Student: A methionine in a target loop lies against side chains from three binder helices. The target is a cupin domain-containing protein from Solirubrobacterales, and the binder is a 70-residue minibinder.

Target: MPVPGDTFSLTDHEHLTVTTLTDDLLEVDARWDPSDDEPHPLPHRHPNQDEHFVVLEGELTARTDGVEHVLRAGDTIDVPRGTTHAMWNTHAGPTRATWQVRPALRTAEMWATLDGLRRAAGRMPTPEEGAAFLETYAPEFELAL

Starting binder: LSRREIKRLARRQRRFLEKRFGEDVAREWFPNVDDDDLDDDDIARRLKRVMAIAILFAGLPGYNLEVELQ

In silico complex, binder last:
Amino acid sequence: MPVPGDTFSLTDHEHLTVTTLTDDLLEVDARWDPSDDEPHPLPHRHPNQDEHFVVLEGELTARTDGVEHVLRAGDTIDVPRGTTHAMWNTHAGPTRATWQVRPALRTAEMWATLDGLRRAAGRMPTPEEGAAFLETYAPEFELAL
Amino acid sequence: LSRREIKRLARRQRRFLEKRFGEDVAREWFPNVDDDDLDDDDIARRLKRVMAIAILFAGLPGYNLEVELQ
């Protein structure tokens, strides 16, 4: 089970460190490194959790229900449950934010599992492992396709 | 998007997986991408889902699947 201080990489550019984990709150320090290929992260939603972000450094681009927002240090954004969204760094340097998820559910476990599957020793996960991940964490995470 | 467009994108992702992880992985994820029997709407939706899962786990180049499927 994840604990405060644990670190995960959701992508090669997105790194999270757990700061608080209770039943009611998962909070992380989030860092987005800049990306040269302008990737758009996969749009997704959290059916049973609300998210809140406070940008501490850099610029964070958030797309929520098709609307883009550019957030700078001191700006905040709420992502209510069910909102289709994605976030990425448009800044030339790192972007940092406090990211809160309420309630926590199994999201920290999900992140640890995703990180492990992405970096499993010398191989990509099987299609069955990938599908099982999405089935297991459907209450927390839903691809918006 | 048409079934043919979904198949075209899946073939591109299959080639990327083959280059990065080898033929066995590519075949495991996209075994029937060239099969003409992939005309069923349900099969097309499954293929789109498989592509999205592969992107999520493989760290594929910065494709926006929604934009690529338009």

What surrounds that methionine?

Tutor: The target's Met124 meets binder Leu17, Phe21, Val25, Trp29 and Ala58. The binder's third helix also covers nonpolar target residues, including Leu42, Leu114 and Leu145. Every structure and binding effect here is computed, not measured. Each candidate is built on the best design so far, the reference.

Student: In that helix, Ala52 touches target Leu145, Ile53 meets Gly130 and Leu134, and Phe57 sits among Leu114, Leu117, Pro125, Gly130 and Phe133. Do Ala52Ser, Ile53Asn and Phe57Trp favour complex formation?

Tutor: They are predicted to disfavour it strongly, and no reliable pose emerges. Polar groups on a greasy surface and an oversized ring are both plausible causes.

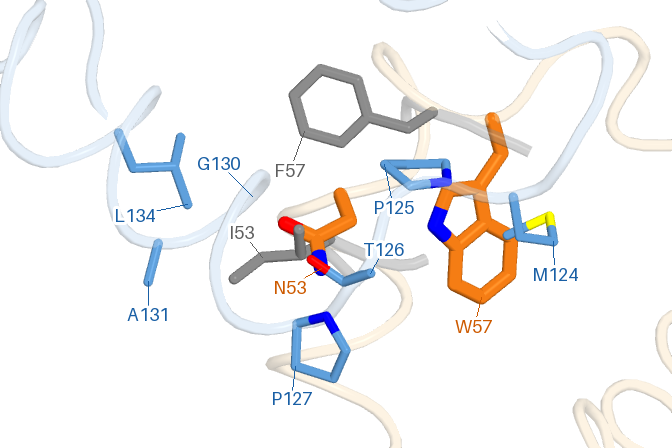
Phe57Trp and Ile53Asn near target Pro125, Gly130 and Leu134, with old side chains gray, new ones orange and target residues blue. Only one of the repeated predictions is pictured each time, with dashes for its possible hydrogen bonds; the text goes by what most predictions agree on, which may be fewer bonds.

Student: Leu60, in the following loop, has no consistent target partner. Should Leu60Gly keep, gain or lose binding?

Tutor: It is predicted to gain, and becomes the reference. Gly60 grazes target Asp37 and Pro39, Phe57 reaches Met124, and Leu56 trades Leu114 for Phe141. Glycine's small size and flexibility may let the loop settle.

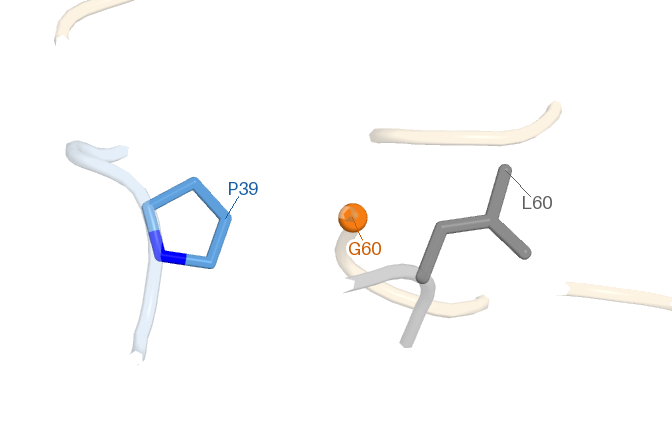
Leu60Gly beside target Pro39.

Student: Phe21 rests on target Met124, Phe57 fills its pocket, and Leu65 now touches Leu42. Do Phe21Leu, Phe57Leu and Leu65Met weaken or strengthen the grip?

Tutor: They weaken the modelled grip greatly, leaving the placement uncertain. All remain hydrophobic, so shape may matter, but no single substitution can be blamed.

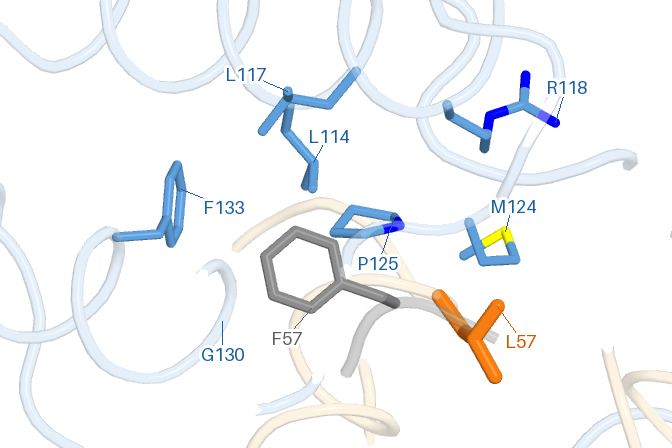
Phe57Leu amid target Leu114, Leu117, Pro125 and Phe133.

Student: Trp29 lies along target Met124 to Pro127 and hydrogen-bonds to the Pro125 backbone. Ala52 touches Leu145, and Gly60 skims Asp37 and Pro39. Is the complex favoured by Trp29Leu, Ala52Phe and Gly60Trp?

Tutor: It is heavily disfavoured in the prediction, with no trustworthy arrangement. Leucine cannot donate tryptophan's side-chain hydrogen bond, and the added rings may not fit.

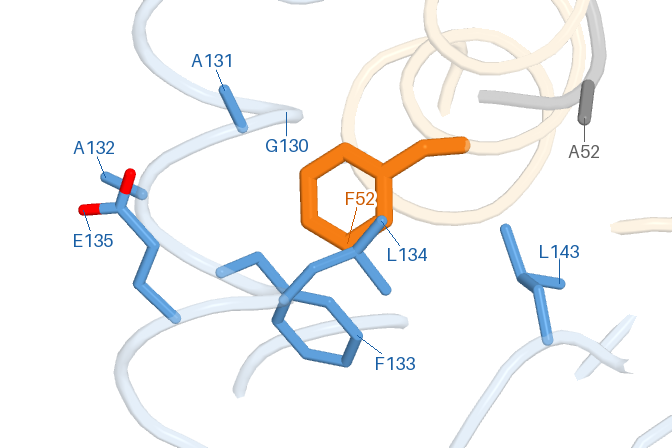
Ala52Phe near target Phe133, Leu134 and Leu143, with the variant laid onto the earlier pose.

Student: Phe21 and Ala58 both touch target Met124, while Glu28 rests on Thr126 and Pro127, near the like-charged Glu128. What is expected of Phe21Leu, Glu28Leu and Ala58Ser?

Tutor: A large loss of binding. The new residues keep the same packing partners, so contacts alone don't explain it. Phe21Leu has now appeared in two poor candidates, though never alone.

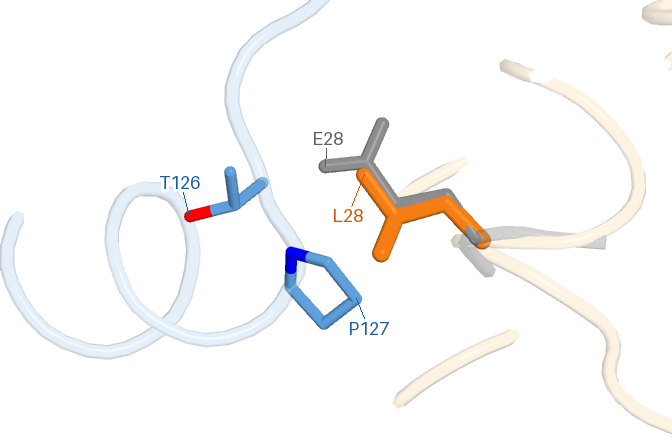
Glu28Leu beside target Thr126 and Pro127.

Student: Phe57 occupies the pocket, and loop residues Gly59 and Pro61 just brush target Pro39. How do Phe57Val, Gly59Asp and Pro61Glu affect the grip?

Tutor: The predicted grip is far weaker, without a dependable pose. Valine may be too short, and replacing glycine and proline may distort the loop while adding acids near an acidic target stretch.

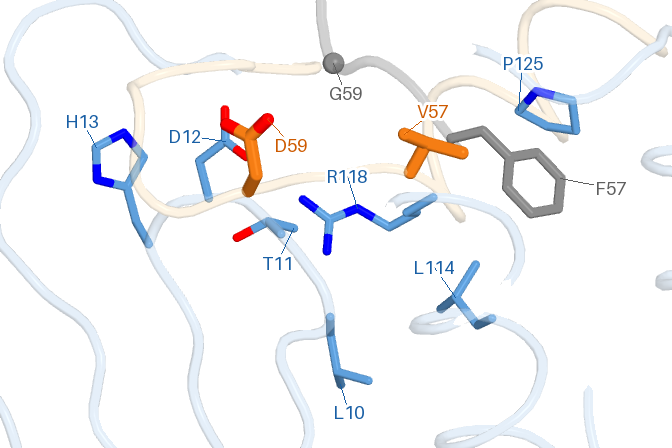
Phe57Val and Gly59Asp near target Asp12, His13, Leu114 and Pro125, with the variant laid onto the earlier pose.

Student: Ala52 contacts target Leu145, Ala54 grazes Met124, and Ile55 leans on Leu42. Do Ala52Val, Ala54Leu and Ile55Arg favour association?

Tutor: The prediction goes sharply against it, and the docking is unresolved. Each adds bulk, perhaps crowding the helix, and arginine puts a charge by a nonpolar partner.

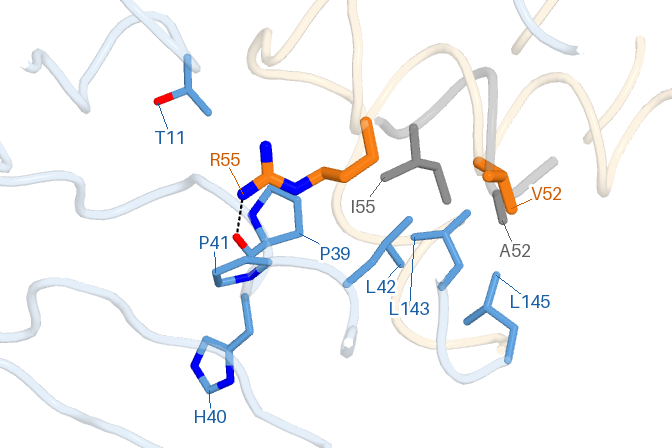
Ile55Arg and Ala52Val near target His40, Leu42 and Leu145.

Student: Arg20 in the first helix forms a salt bridge with target Asp12, and loop residue Asn64 hydrogen-bonds to His40. Would Arg20Tyr with Asn64Asp keep, gain or lose binding?

Tutor: The pair is likely to lose a great deal, and yields no convincing complex. Tyrosine cannot make that salt bridge, but the two effects are not separated.

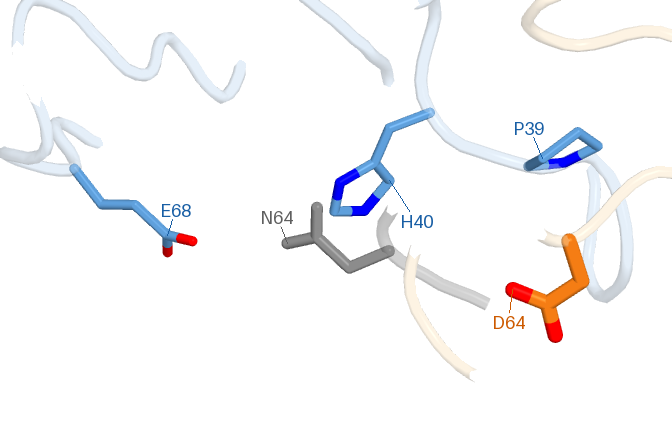
Asn64Asp near target Pro39, His40 and Glu68, with the variant laid onto the earlier pose.

Student: Leu56 nestles against target Leu42 and Phe141. Does Leu56Val weaken or strengthen the grip?

Tutor: It weakens the computed grip severely, and the binder has no clear placement. Valine is shorter and less suited to a helix, so leucine's reach and shape probably matter here.

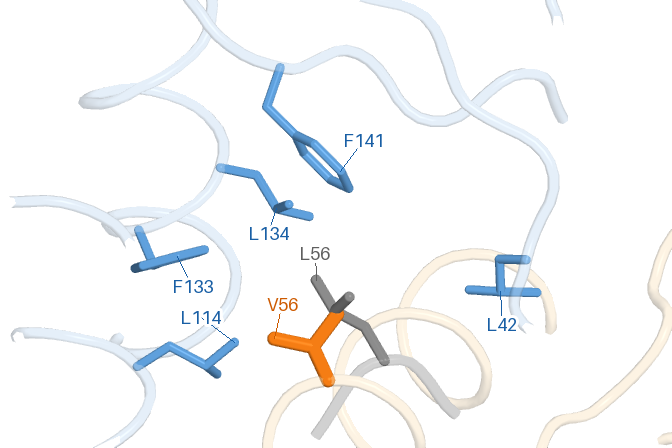
Leu56Val among target Leu42, Leu114, Phe133 and Phe141.

Student: Lys48, in the third helix, lies against target Leu145. Is complex formation favoured by Lys48Leu?

Tutor: It is predicted to be about unchanged, so the reference stays. Leu48 only brushes Leu145, and Leu56 regains Leu114. Lysine's hydrocarbon stem may already do what leucine can.

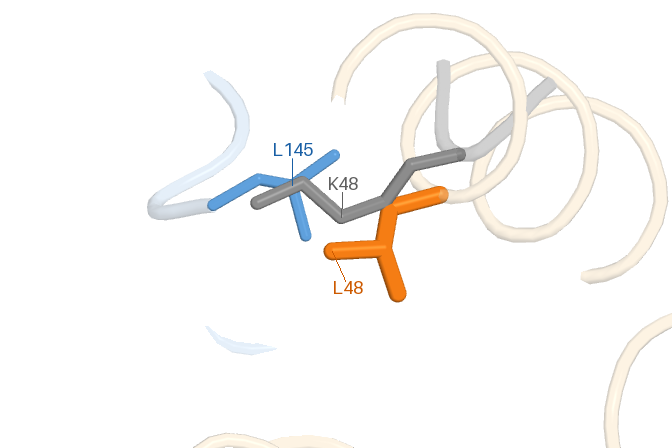
Lys48Leu beside target Leu145.

Student: Lys48 still meets target Leu145, Gly62 skims Asp37 and Pro39, and Asn64 bonds to His40. What is expected from Lys48Leu, Gly62Asp and Asn64Asp together?

Tutor: A gain in predicted binding, and all three enter the reference. Asp64 keeps the His40 hydrogen bond and adds a salt bridge to target Arg63. Leu48 rests on Leu145, and Asp62 lightly touches Asp37 to Pro39. Ala52 shifts to Leu42, Leu65 reaches Leu145, and the Arg20 bridge disappears. The new charge pair is a plausible cause, though it is not isolated.

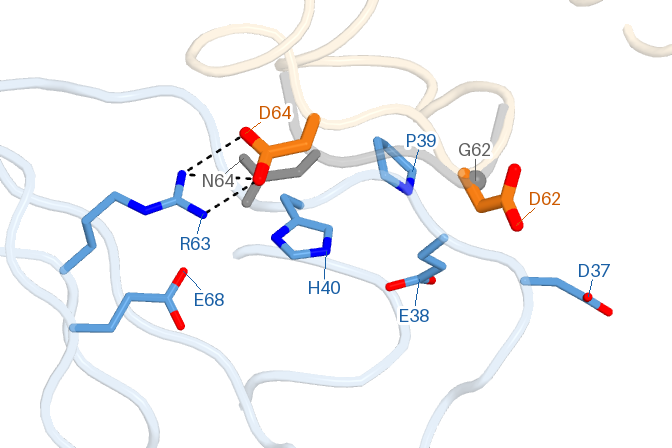
Asn64Asp and Gly62Asp near target Asp37, His40, Arg63 and Glu68.

Student: Phe57 touches target Leu114, Leu117, Arg118, Met124, Pro125, Gly130 and Phe133. What does Phe57Leu alone do to the grip?

Tutor: The modelled grip is essentially unchanged, and the reference stands. Leu57 keeps only Leu117 and Pro125, while binder Tyr63 loses its backbone bond to His40 and Leu65 leaves Leu145. The ring seems dispensable, which casts suspicion on Phe21Leu or Leu65Met in the earlier trio.

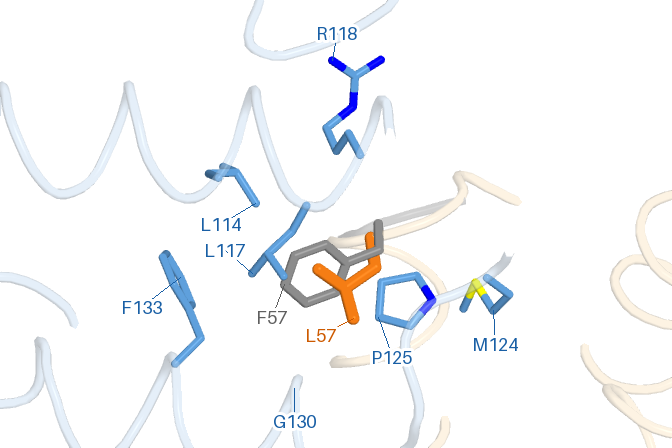
Phe57Leu within target Leu114, Leu117, Met124, Pro125 and Phe133.

Student: Gly60 grazes target Asp37 to Pro39, and Asp64 engages His40 and Arg63. Do Gly60Glu and Asp64Glu favour the complex?

Tutor: They strongly disfavour it in the prediction. Glu60 hydrogen-bonds to target His13 and touches Pro39, but Glu64 has no lasting partner. Ala52 and Leu56 leave Leu42, and Tyr63 loses its backbone bond. The longer side chains probably displace the loop.

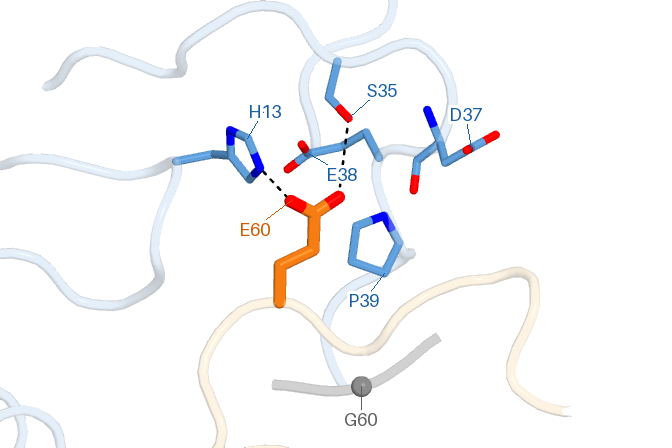
Gly60Glu near target His13, Asp37 and Pro39, with the old binder laid onto the new pose.

Student: Ala54 makes only glancing contact with target Met124. Should Ala54Met keep, gain or lose binding?

Tutor: It is expected to lose heavily, with no credible pose. The candidate with leucine here also fared badly, suggesting little room, perhaps within the binder's own fold.

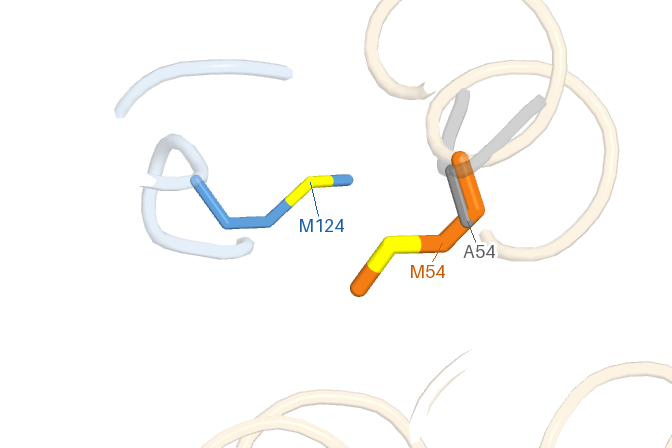
Ala54Met beside target Met124.

Student: Leu69, in the fourth helix, just reaches target Leu145. Does Leu69Trp weaken or strengthen the grip?

Tutor: It weakens the predicted grip. Trp69 presses on Leu145, Ala52 returns there, and Arg20 regains Asp12, but Leu65 loses Leu145 and Tyr63 its backbone bond to His40. The ring may displace better-placed neighbours.

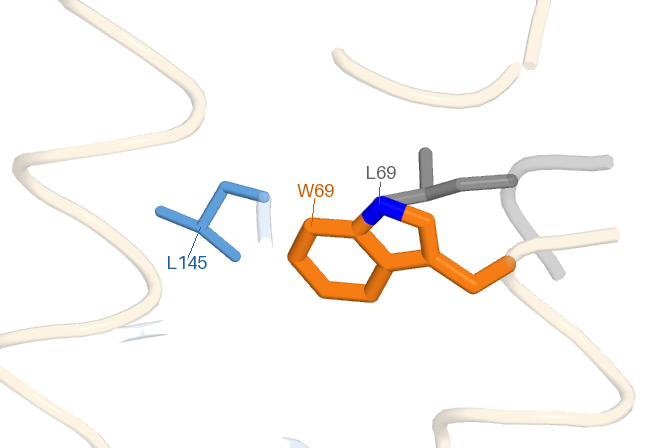
Leu69Trp beside target Leu145.

Student: Glu5, in the first helix, has no regular target contact, and Phe57 still spans its pocket. Is the complex favoured by Glu5Lys with Phe57Leu?

Tutor: It is favoured in the prediction, and both are carried forward. Leu57 again touches Leu117 and Pro125, Lys5 finds no partner, and Asp64 sits near the target's like-charged Glu68. Since Phe57Leu alone was neutral, Glu5Lys appears to make the difference, alone or in combination, though the contacts don't show how.

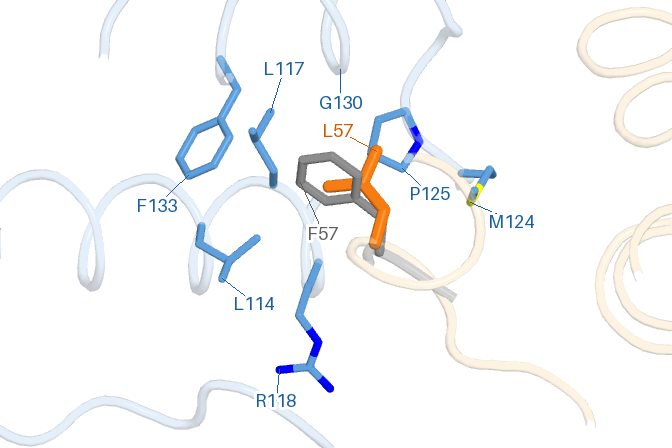
Phe57Leu surrounded by target Leu114, Leu117, Arg118, Pro125 and Phe133.

Student: Which design is best overall?

Tutor: That one, carrying Glu5Lys, Lys48Leu, Phe57Leu, Leu60Gly, Gly62Asp and Asn64Asp. Its predicted binding is far better than the start's, and its interface is modelled with confidence.

Final binder: LSRRKIKRLARRQRRFLEKRFGEDVAREWFPNVDDDDLDDDDIARRLLRVMAIAILLAGGPDYDLEVELQ

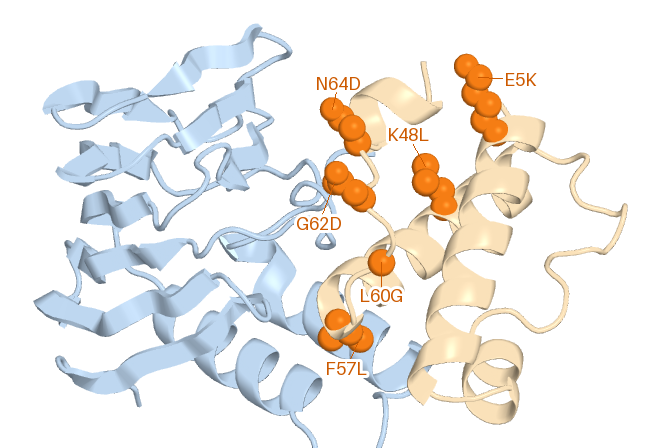
The whole final complex, with the target pale blue, the binder pale orange and side chains that differ from the start as orange spheres.

Student: What does this target want from a binder?

Tutor: The predictions favour a close-fitting hydrophobic face. Binder Leu17, Phe21, Val25, Trp29 and Ala58 surround target Met124, with Trp29 bonding to the Pro125 backbone. Ile53, Ile55, Leu56 and Leu65 cover the patch around target Leu42, Leu114, Leu134 and Leu145. Position 56 prefers leucine to valine, 54 prefers alanine, and 57 accepts leucine or phenylalanine.

In the binder's loop, they favour glycine at 60 and short acids at 62 and 64. In the final model, Asp62 and the Tyr63 backbone bond to target His40, while Asp64 and Glu66 pair with target Arg63.

They disfavour extra bulk at binder positions 54 and 69. With less certainty, because those substitutions came in groups, they also argue against enlarging 52 or 60, lengthening 64, replacing the rings at 21 and 29, or putting polar side chains on the hydrophobic face.